Interviewer: The target is the DUF5615 domain-containing protein from Methylomirabilis.

Target sequence: MRPSTLRFLTDENVSPRLVAFLRGQGHDVQDVKEEGWHGKDDTFLLRRAWATRRVVISHDRDFGKLAIVKQEPCHGVMYLRLRDQRAANAIAVMRQFLKRRIATQPGSLVVIQESRARIRPVPHGGVK

Starting minibinder: QYYFPFYLEEYDYDLRSRRRLIIRVTKNGITVIENGGDEPYPPFDIEDDELFPDWLEFARRRLQ

This is the structural model for those sequences.
């Protein structure tokens, strides 16, 4: 059985090393920094991720607020809430999370920490 | 009377186990119901969930 390929949009605060890691795992990553989307707000990015069928990865909790409170459509959000902000730590944590195949369901908001992941559906599940 | 029942799944990397919780928020308090998981998890503290204020705000808006 082959691992499933995931589609991501990585926020500006996601290290290039983590982007490279995800691509090395076979995933399709669109990176805000590579697209030249500096200064675009989180709503723009979430809507772009929706249009391109991508899950957002970010260190910023504000994408969760957009999905929950503002009910913006999304295919999902992975919020990296790490105590250690080094890229090596983010890579190690993401590797463990993806290896477990815990949260590949569309319409999930996943909070990823060093020792655990918490997965919940968003109120609209990807539609308004 | 509930603002919004919602669920979350928690996977603990060290314990290699998963639990599913139903969280009910009312004007009288918060009820956490554990529906499954391997044994034993530490007690769940909803106030430790970083997105709980956003869920509470969403739930309150639905009742207004």
């Amino acid at each position: 059985m082959r691992p499933s390929t995931l589609r991501f949009l990585t926020d500006e605060n996601v290290s290039p090393r983590l982007v490279a890691f995800l691509r090395g795992q076979g995933h399709d990553v669109q990176d805000v920094k590579e697209e030249g989307w500096h200064g675009k707000d989180d709503t723009f990015l979430l809507r772009r991720a929706w249009a391109t069928r991508r899950v957002v990865i970010s260190h910023d909790r504000d994408f969760g607020k957009l999905a929950i409170v503002k009910q913006e459509p999304c295919h999902g959000v992975m919020y990296l809430r790490l105590r250690d902000q080094r890229a090596a730590n983010a890579i190690a944590v993401m590797r463990q999370f993806l290896k477990r195949r815990i949260a590949t369901q569309p319409g999930s908001l996943v909070v990823i920490q060093e020792s655990r992941a918490r997965i919940r559906p968003v109120p609209h599940g990807g539609v308004k | 009377q509930y603002y919004f029942p919602f669920y979350l799944e928690e996977y603990d990397y060290d314990l290699r186990s998963r639990r599913r919780l139903i969280i009910r928020v009312t004007k009288n308090g918060i009820t956490v119901i554990e529906n499954g998981g391997d044994e034993p998890y530490p007690p769940f503290d909803i106030e430790d969930d970083e997105l709980f204020p956003d869920w509470l705000e969403f739930a309150r808006r639905r009742l207004q």

Designer: Every structure and outcome here is a computed prediction, not an experimental measurement.

Interviewer: What does W55Y/F58Y, in the binder's helix, do?

Designer: It comes out ahead in the prediction and becomes the current lead. Tyr55 keeps tryptophan's contacts with target Ile68 and Arg120 and adds a hydrogen bond to the Pro121 backbone. Tyr58 stays against target Pro123, reaches Gln71 and hydrogen-bonds to His124. Both rings probably benefit from carrying a hydroxyl, though their contributions cannot be separated.

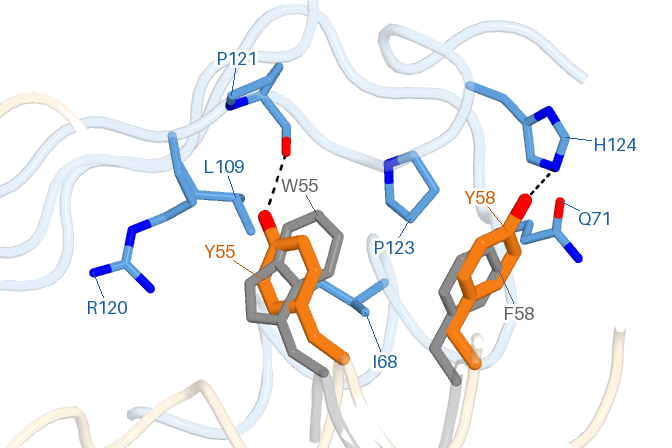
W55Y/F58Y near target Ile68, Pro121, Pro123 and His124, with old side chains gray, new ones orange and target residues blue. Throughout, dashed lines are the polar contacts of just the one model drawn; the text counts only contacts that most of the models share.

Interviewer: And Y13D/E50L, both in loops?

Designer: Predicted affinity falls, and the binder shifts position. Tyr13 lies against target Gln96 and Glu114 through Arg116, whereas aspartate only grazes Ser115. Leu50 finds contacts around target Gly64 and Lys65 but gives up glutamate's salt bridge to Arg81 and hydrogen bond to Tyr79. Either loss could matter.

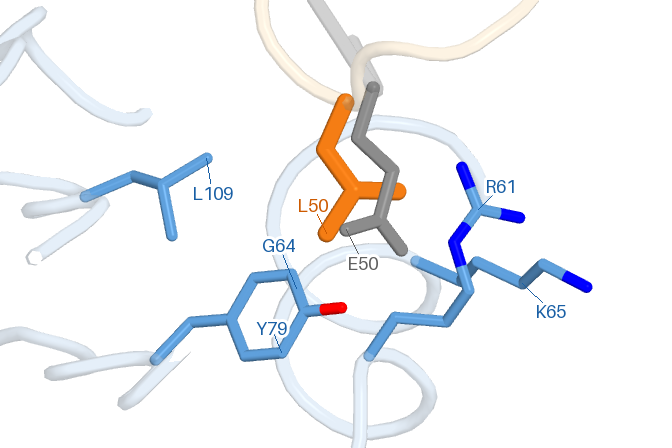
E50L near target Gly64, Lys65 and Tyr79, with the old binder overlaid on the new pose.

Interviewer: How does E50K/D54Q fare?

Designer: It comes out far behind in the prediction, with no reliable placement on the target. In the current lead, binder Glu50 and Asp54 pair with target Arg81 and Arg61, respectively. Reversing one charge and removing the other plausibly suits this positive patch poorly.

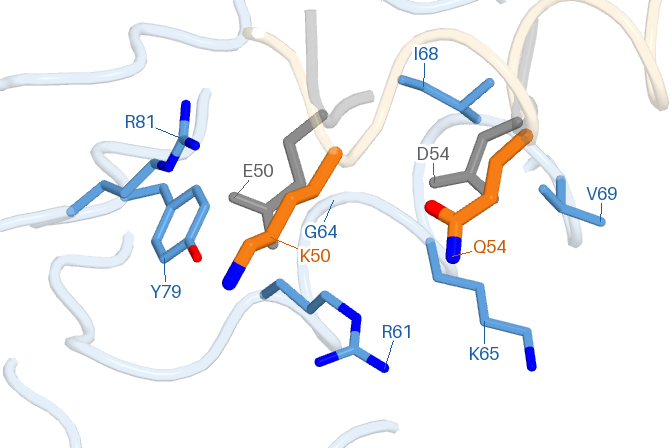
E50K/D54Q near target Arg61, Lys65 and Arg81.

Interviewer: What about Y13L/E50P?

Designer: Predicted affinity holds about level, so the current lead stays. Leu13 touches less of the target than tyrosine but keeps the backbone hydrogen bond with Ser115. Pro50 rests against target Tyr79, Arg81 and Val111, while binder Asp49 gains a salt bridge to Arg118. Glu50's own salt bridge therefore seems dispensable.

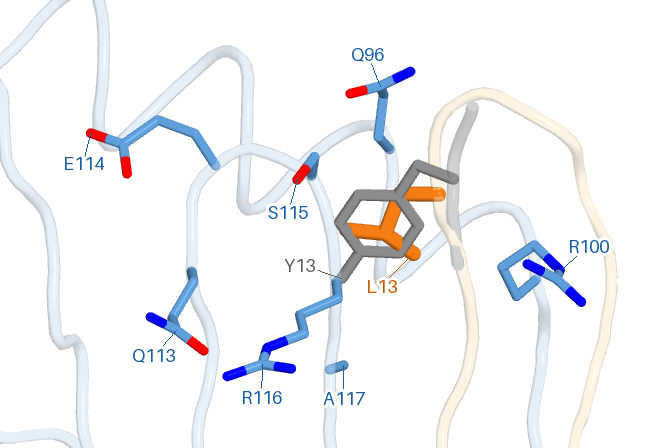
Y13L beside target Gln96, Ser115 and Arg116.

Interviewer: What happens with E50R/E57L?

Designer: Predicted affinity falls sharply, and the binding position is uncertain. Arginine would put a positive charge beside target Arg81, as lysine would, so repulsion is a reasonable suspect. But the helix also loses Glu57, which touches target Val69.

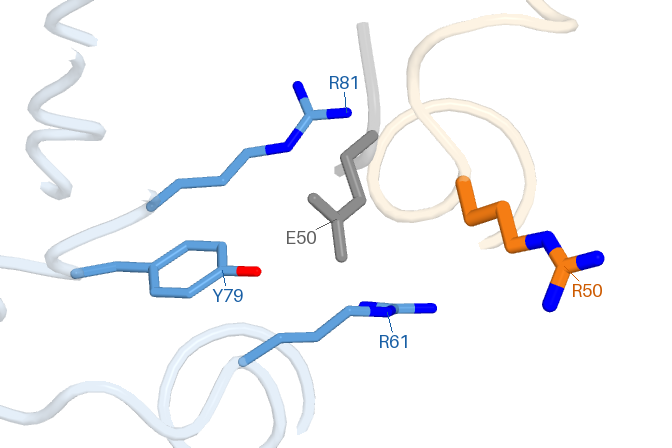
E50R near target Arg61, Tyr79 and Arg81, overlaid on the earlier pose.

Interviewer: And E10A/E57I?

Designer: This mutant lands far behind in the prediction, without a dependable pose. Glu10, on the binder's first strand, lies against target Arg116 and Arg118 and forms salt bridges with both. Alanine offers neither charge nor much surface, although replacing Glu57 could equally be responsible.

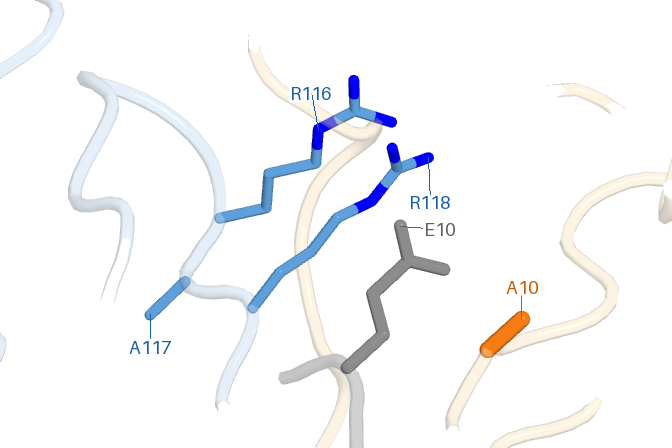
E10A beside target Arg116 and Arg118, overlaid on the earlier pose.

Interviewer: What does D12Y/D38P do?

Designer: Predicted affinity drops steeply, and no convincing complex forms. Binder Asp12 only brushes target Ser115 and Arg116, and Asp38 sits in a loop with no lasting target contact. The contacts do not explain this result.

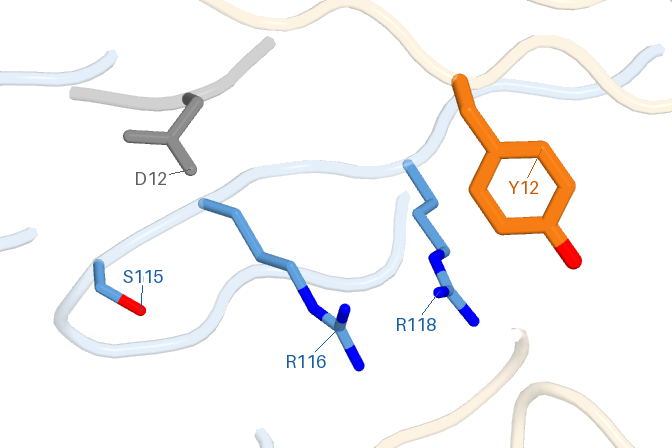
D12Y near target Ser115 and Arg116, overlaid on the earlier pose.

Interviewer: How about D12S/L51Q?

Designer: It finishes far behind in the prediction, with its placement unresolved. Leu51, in the binder's helix, sits against target Ile68, Val111 and Arg120, a partly greasy site that may suit a polar amide badly. Both Asp12 replacements accompany large falls, so that residue may matter too.

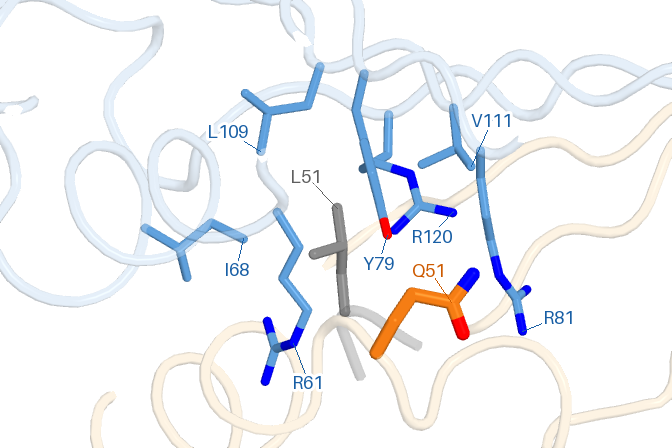
L51Q near target Ile68, Val111 and Arg120, overlaid on the earlier pose.

Interviewer: And E10V/L51F?

Designer: Predicted affinity rises, making this the current lead. Phe51 keeps leucine's contacts with target Ile68 and Val111 and extends to Arg61, Gly64, Tyr79 and Leu109, suggesting that the larger ring fills the site better. Val10 still touches target Arg116 and Arg118, so the salt bridges there are not required in this pairing.

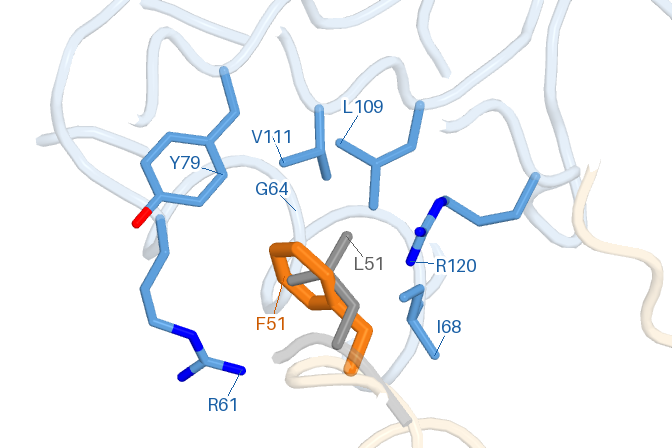
L51F among target Gly64, Ile68, Tyr79, Leu109 and Val111.

Interviewer: What comes of Y13I/F51L?

Designer: A large fall in predicted affinity, with no trustworthy pose. The binder loses Phe51's broad contact along with the Tyr13 ring, which now also reaches target Phe97 and Ala117. Leu51 serves in earlier leads, so suspicion falls on isoleucine at 13 or on the combination.

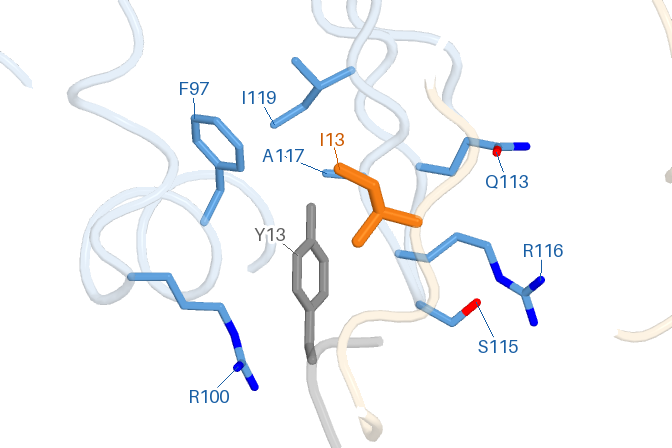
Y13I near target Phe97, Ser115 and Ala117, overlaid on the earlier pose.

Interviewer: What about F4V/F6W, on the first strand?

Designer: The prediction puts it far behind and cannot settle its position. Binder Phe4 has no consistent target contact, and Phe6 just skims target Pro121. Those contacts explain little; an effect on the binder's own fold is possible.

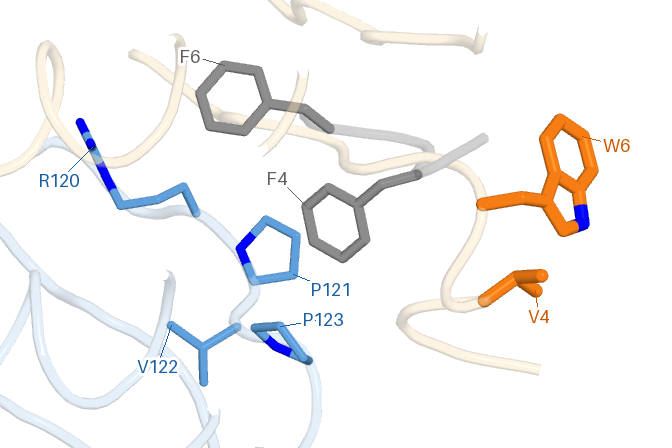
F4V/F6W with target Pro121 and Pro123, overlaid on the earlier pose.

Interviewer: And F51V/R61L, in the helix?

Designer: Predicted affinity falls a long way, leaving the pose in doubt. The binder's own Arg61 sits near target Lys70, so leucine should remove a repulsion. Any such relief may be outweighed by valine being too short to span target Ile68, Tyr79 and Val111 as Phe51 does.

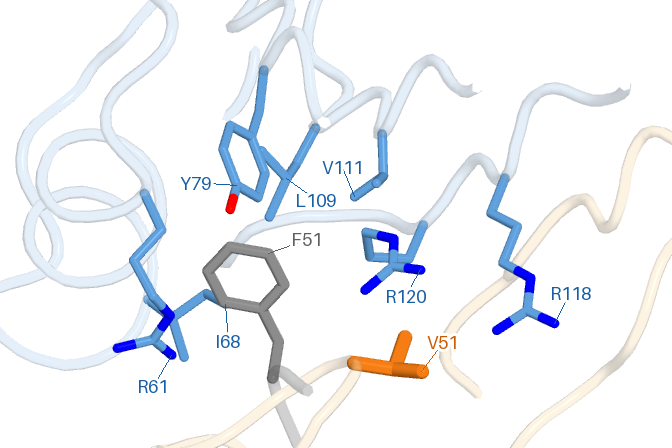
F51V near target Ile68, Tyr79 and Val111, overlaid on the earlier pose.

Interviewer: How does Y13S/E57Q do?

Designer: It comes out far behind in the prediction, with no clear docking position. Serine cannot cover the target surface that Tyr13 does. Yet every mutant replacing binder Glu57, beside target Val69, falls sharply, so its charge may also count on this basic face.

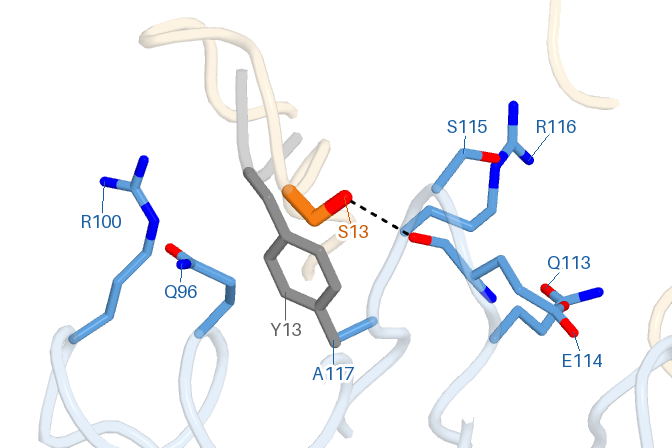
Y13S near target Gln96, Ser115 and Arg116.

Interviewer: What does F6Q/Y55E give?

Designer: Much lower predicted affinity and an unreliable pose. Glutamate removes the Tyr55 ring that lies against target Ile68 and Arg120 and hydrogen-bonds to the Pro121 backbone. A negative charge may be no substitute for that fit, though losing binder Phe6 confounds the comparison.

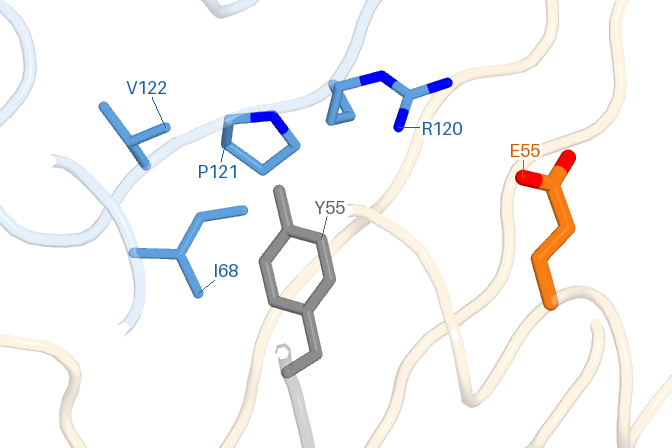
Y55E near target Ile68, Arg120 and Pro121, overlaid on the earlier pose.

Interviewer: And Y13L/F51H?

Designer: This one trails far behind in the prediction, without a credible placement. Leu13 is tolerated earlier, alongside Pro50, which points tentatively to His51. Its smaller, more polar ring may match target Ile68, Leu109 and Val111 poorly.

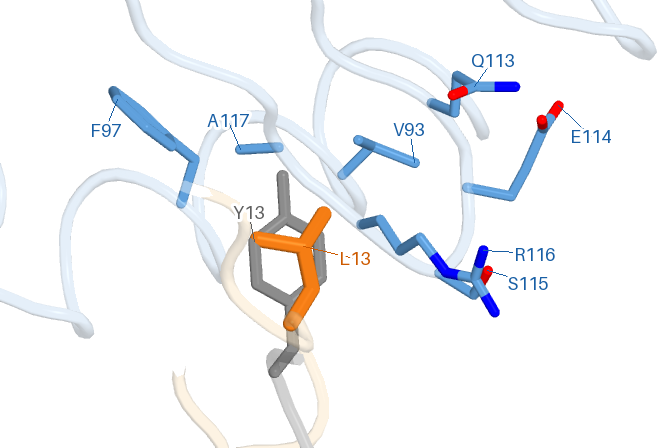
Y13L near target Phe97, Ser115 and Ala117.

Interviewer: What happens with Y13N/D14L?

Designer: Predicted affinity falls. Asn13 keeps the backbone pairing with target Ser115 and gains a backbone hydrogen bond to Arg100, but loses tyrosine's broad contact, including Gln96 and Phe97. Position 14 merely trades a light touch on target Gln96 for one on Arg100, so the missing ring is the likelier cause.

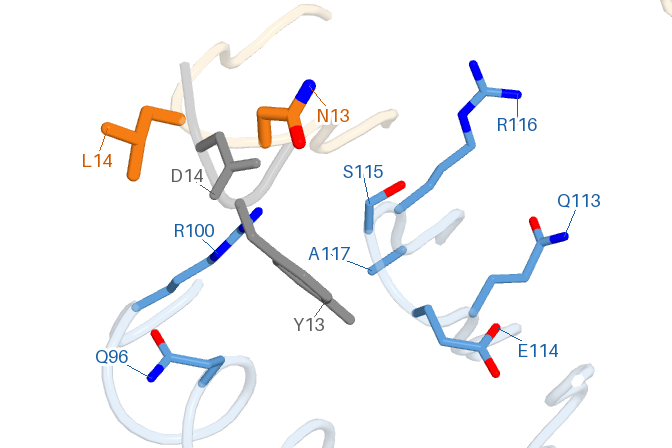
Y13N/D14L near target Gln96, Arg100 and Ser115.

Interviewer: How about P5D/L8F, on the first strand?

Designer: It comes out far ahead in the prediction and becomes the current lead. Leu8 touches target Arg118 and Arg120, whereas Phe8 lies against Arg120 and Pro121, both good partners for a flat ring. Binder Phe6 also gains contact with target Pro123. Asp5 makes no steady contact, but replacing proline restores a backbone NH and may regularize the strand, so either mutation could be responsible.

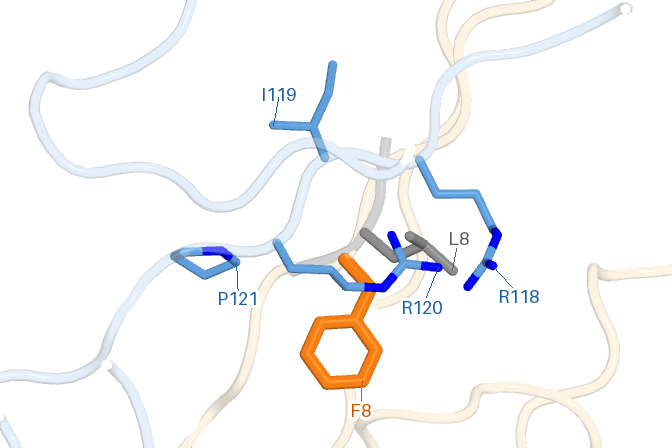
L8F beside target Arg118, Arg120 and Pro121.

Interviewer: And D48E/E50P, in the loop before the helix?

Designer: Predicted affinity rises, and both mutations are kept. Asp48 hardly reaches target Arg81, while Glu48 makes a backbone hydrogen bond with it. Pro50 gives up salt bridges to target Arg81 and Arg118, stays against Tyr79 and Arg81, and adds Val111. Proline may also stiffen the approach to the helix, though neither mutation is isolated.

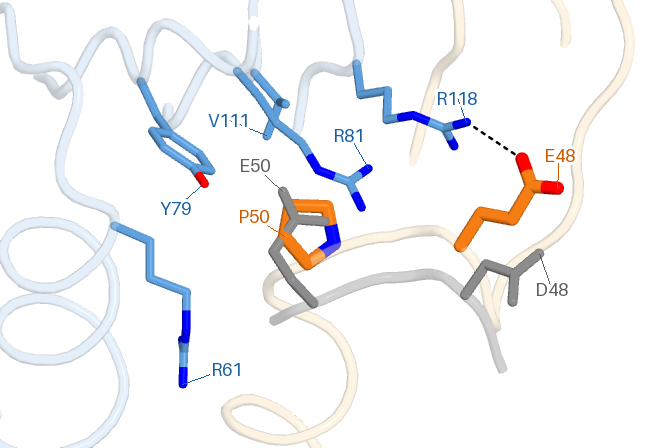
D48E/E50P near target Tyr79, Arg81 and Val111.

Interviewer: Which design is best overall?

Designer: That one, carrying P5D/L8F/E10V/D48E/E50P/L51F/W55Y/F58Y. It comes out far ahead of the start in the prediction, with a confidently modelled interface.

Final sequence: QYYFDFYFEVYDYDLRSRRRLIIRVTKNGITVIENGGDEPYPPFDIEEDPFFPDYLEYARRRLQ

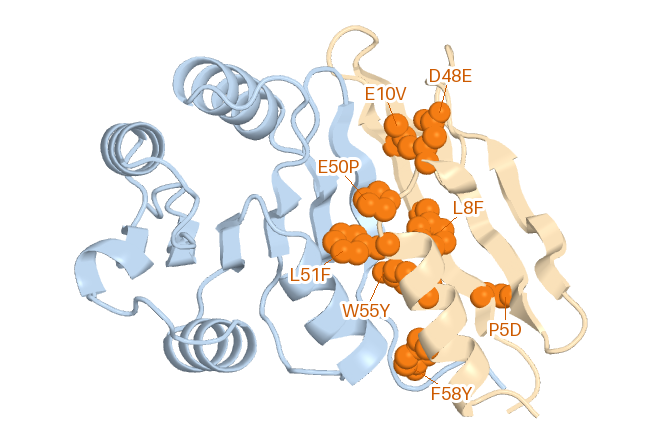
The whole final complex, with the target pale blue, the binder pale orange and side chains that differ from the start as orange spheres.

Interviewer: What does this target want from a binder?

Designer: The predictions favor a strand and a helix working together. Binder residues 9, 11 and 13 pair through their backbones with target Ile119, Ala117 and Ser115. Aromatic side chains flank that pairing: Phe8 against target Arg120, Tyr11 against Arg100 and Ile102, and Tyr13 across Gln96 and Phe97.

On the helix, they favor a large nonpolar ring at 51, against target Ile68, Tyr79 and Val111, and tyrosines at 55 and 58, around target Pro121 and Pro123. Binder Asp49 and Asp54 complement target Arg120 and Arg61, but not every nearby arginine needs an acidic partner, since valine serves at 10 and proline at 50.

They disfavor positive charge at 50, small or polar residues at 13 and 51, and glutamate at 55. Replacing binder Phe6, Asp12 or Glu57 also looks risky. Because the mutations all come in pairs, each of these preferences remains an inference.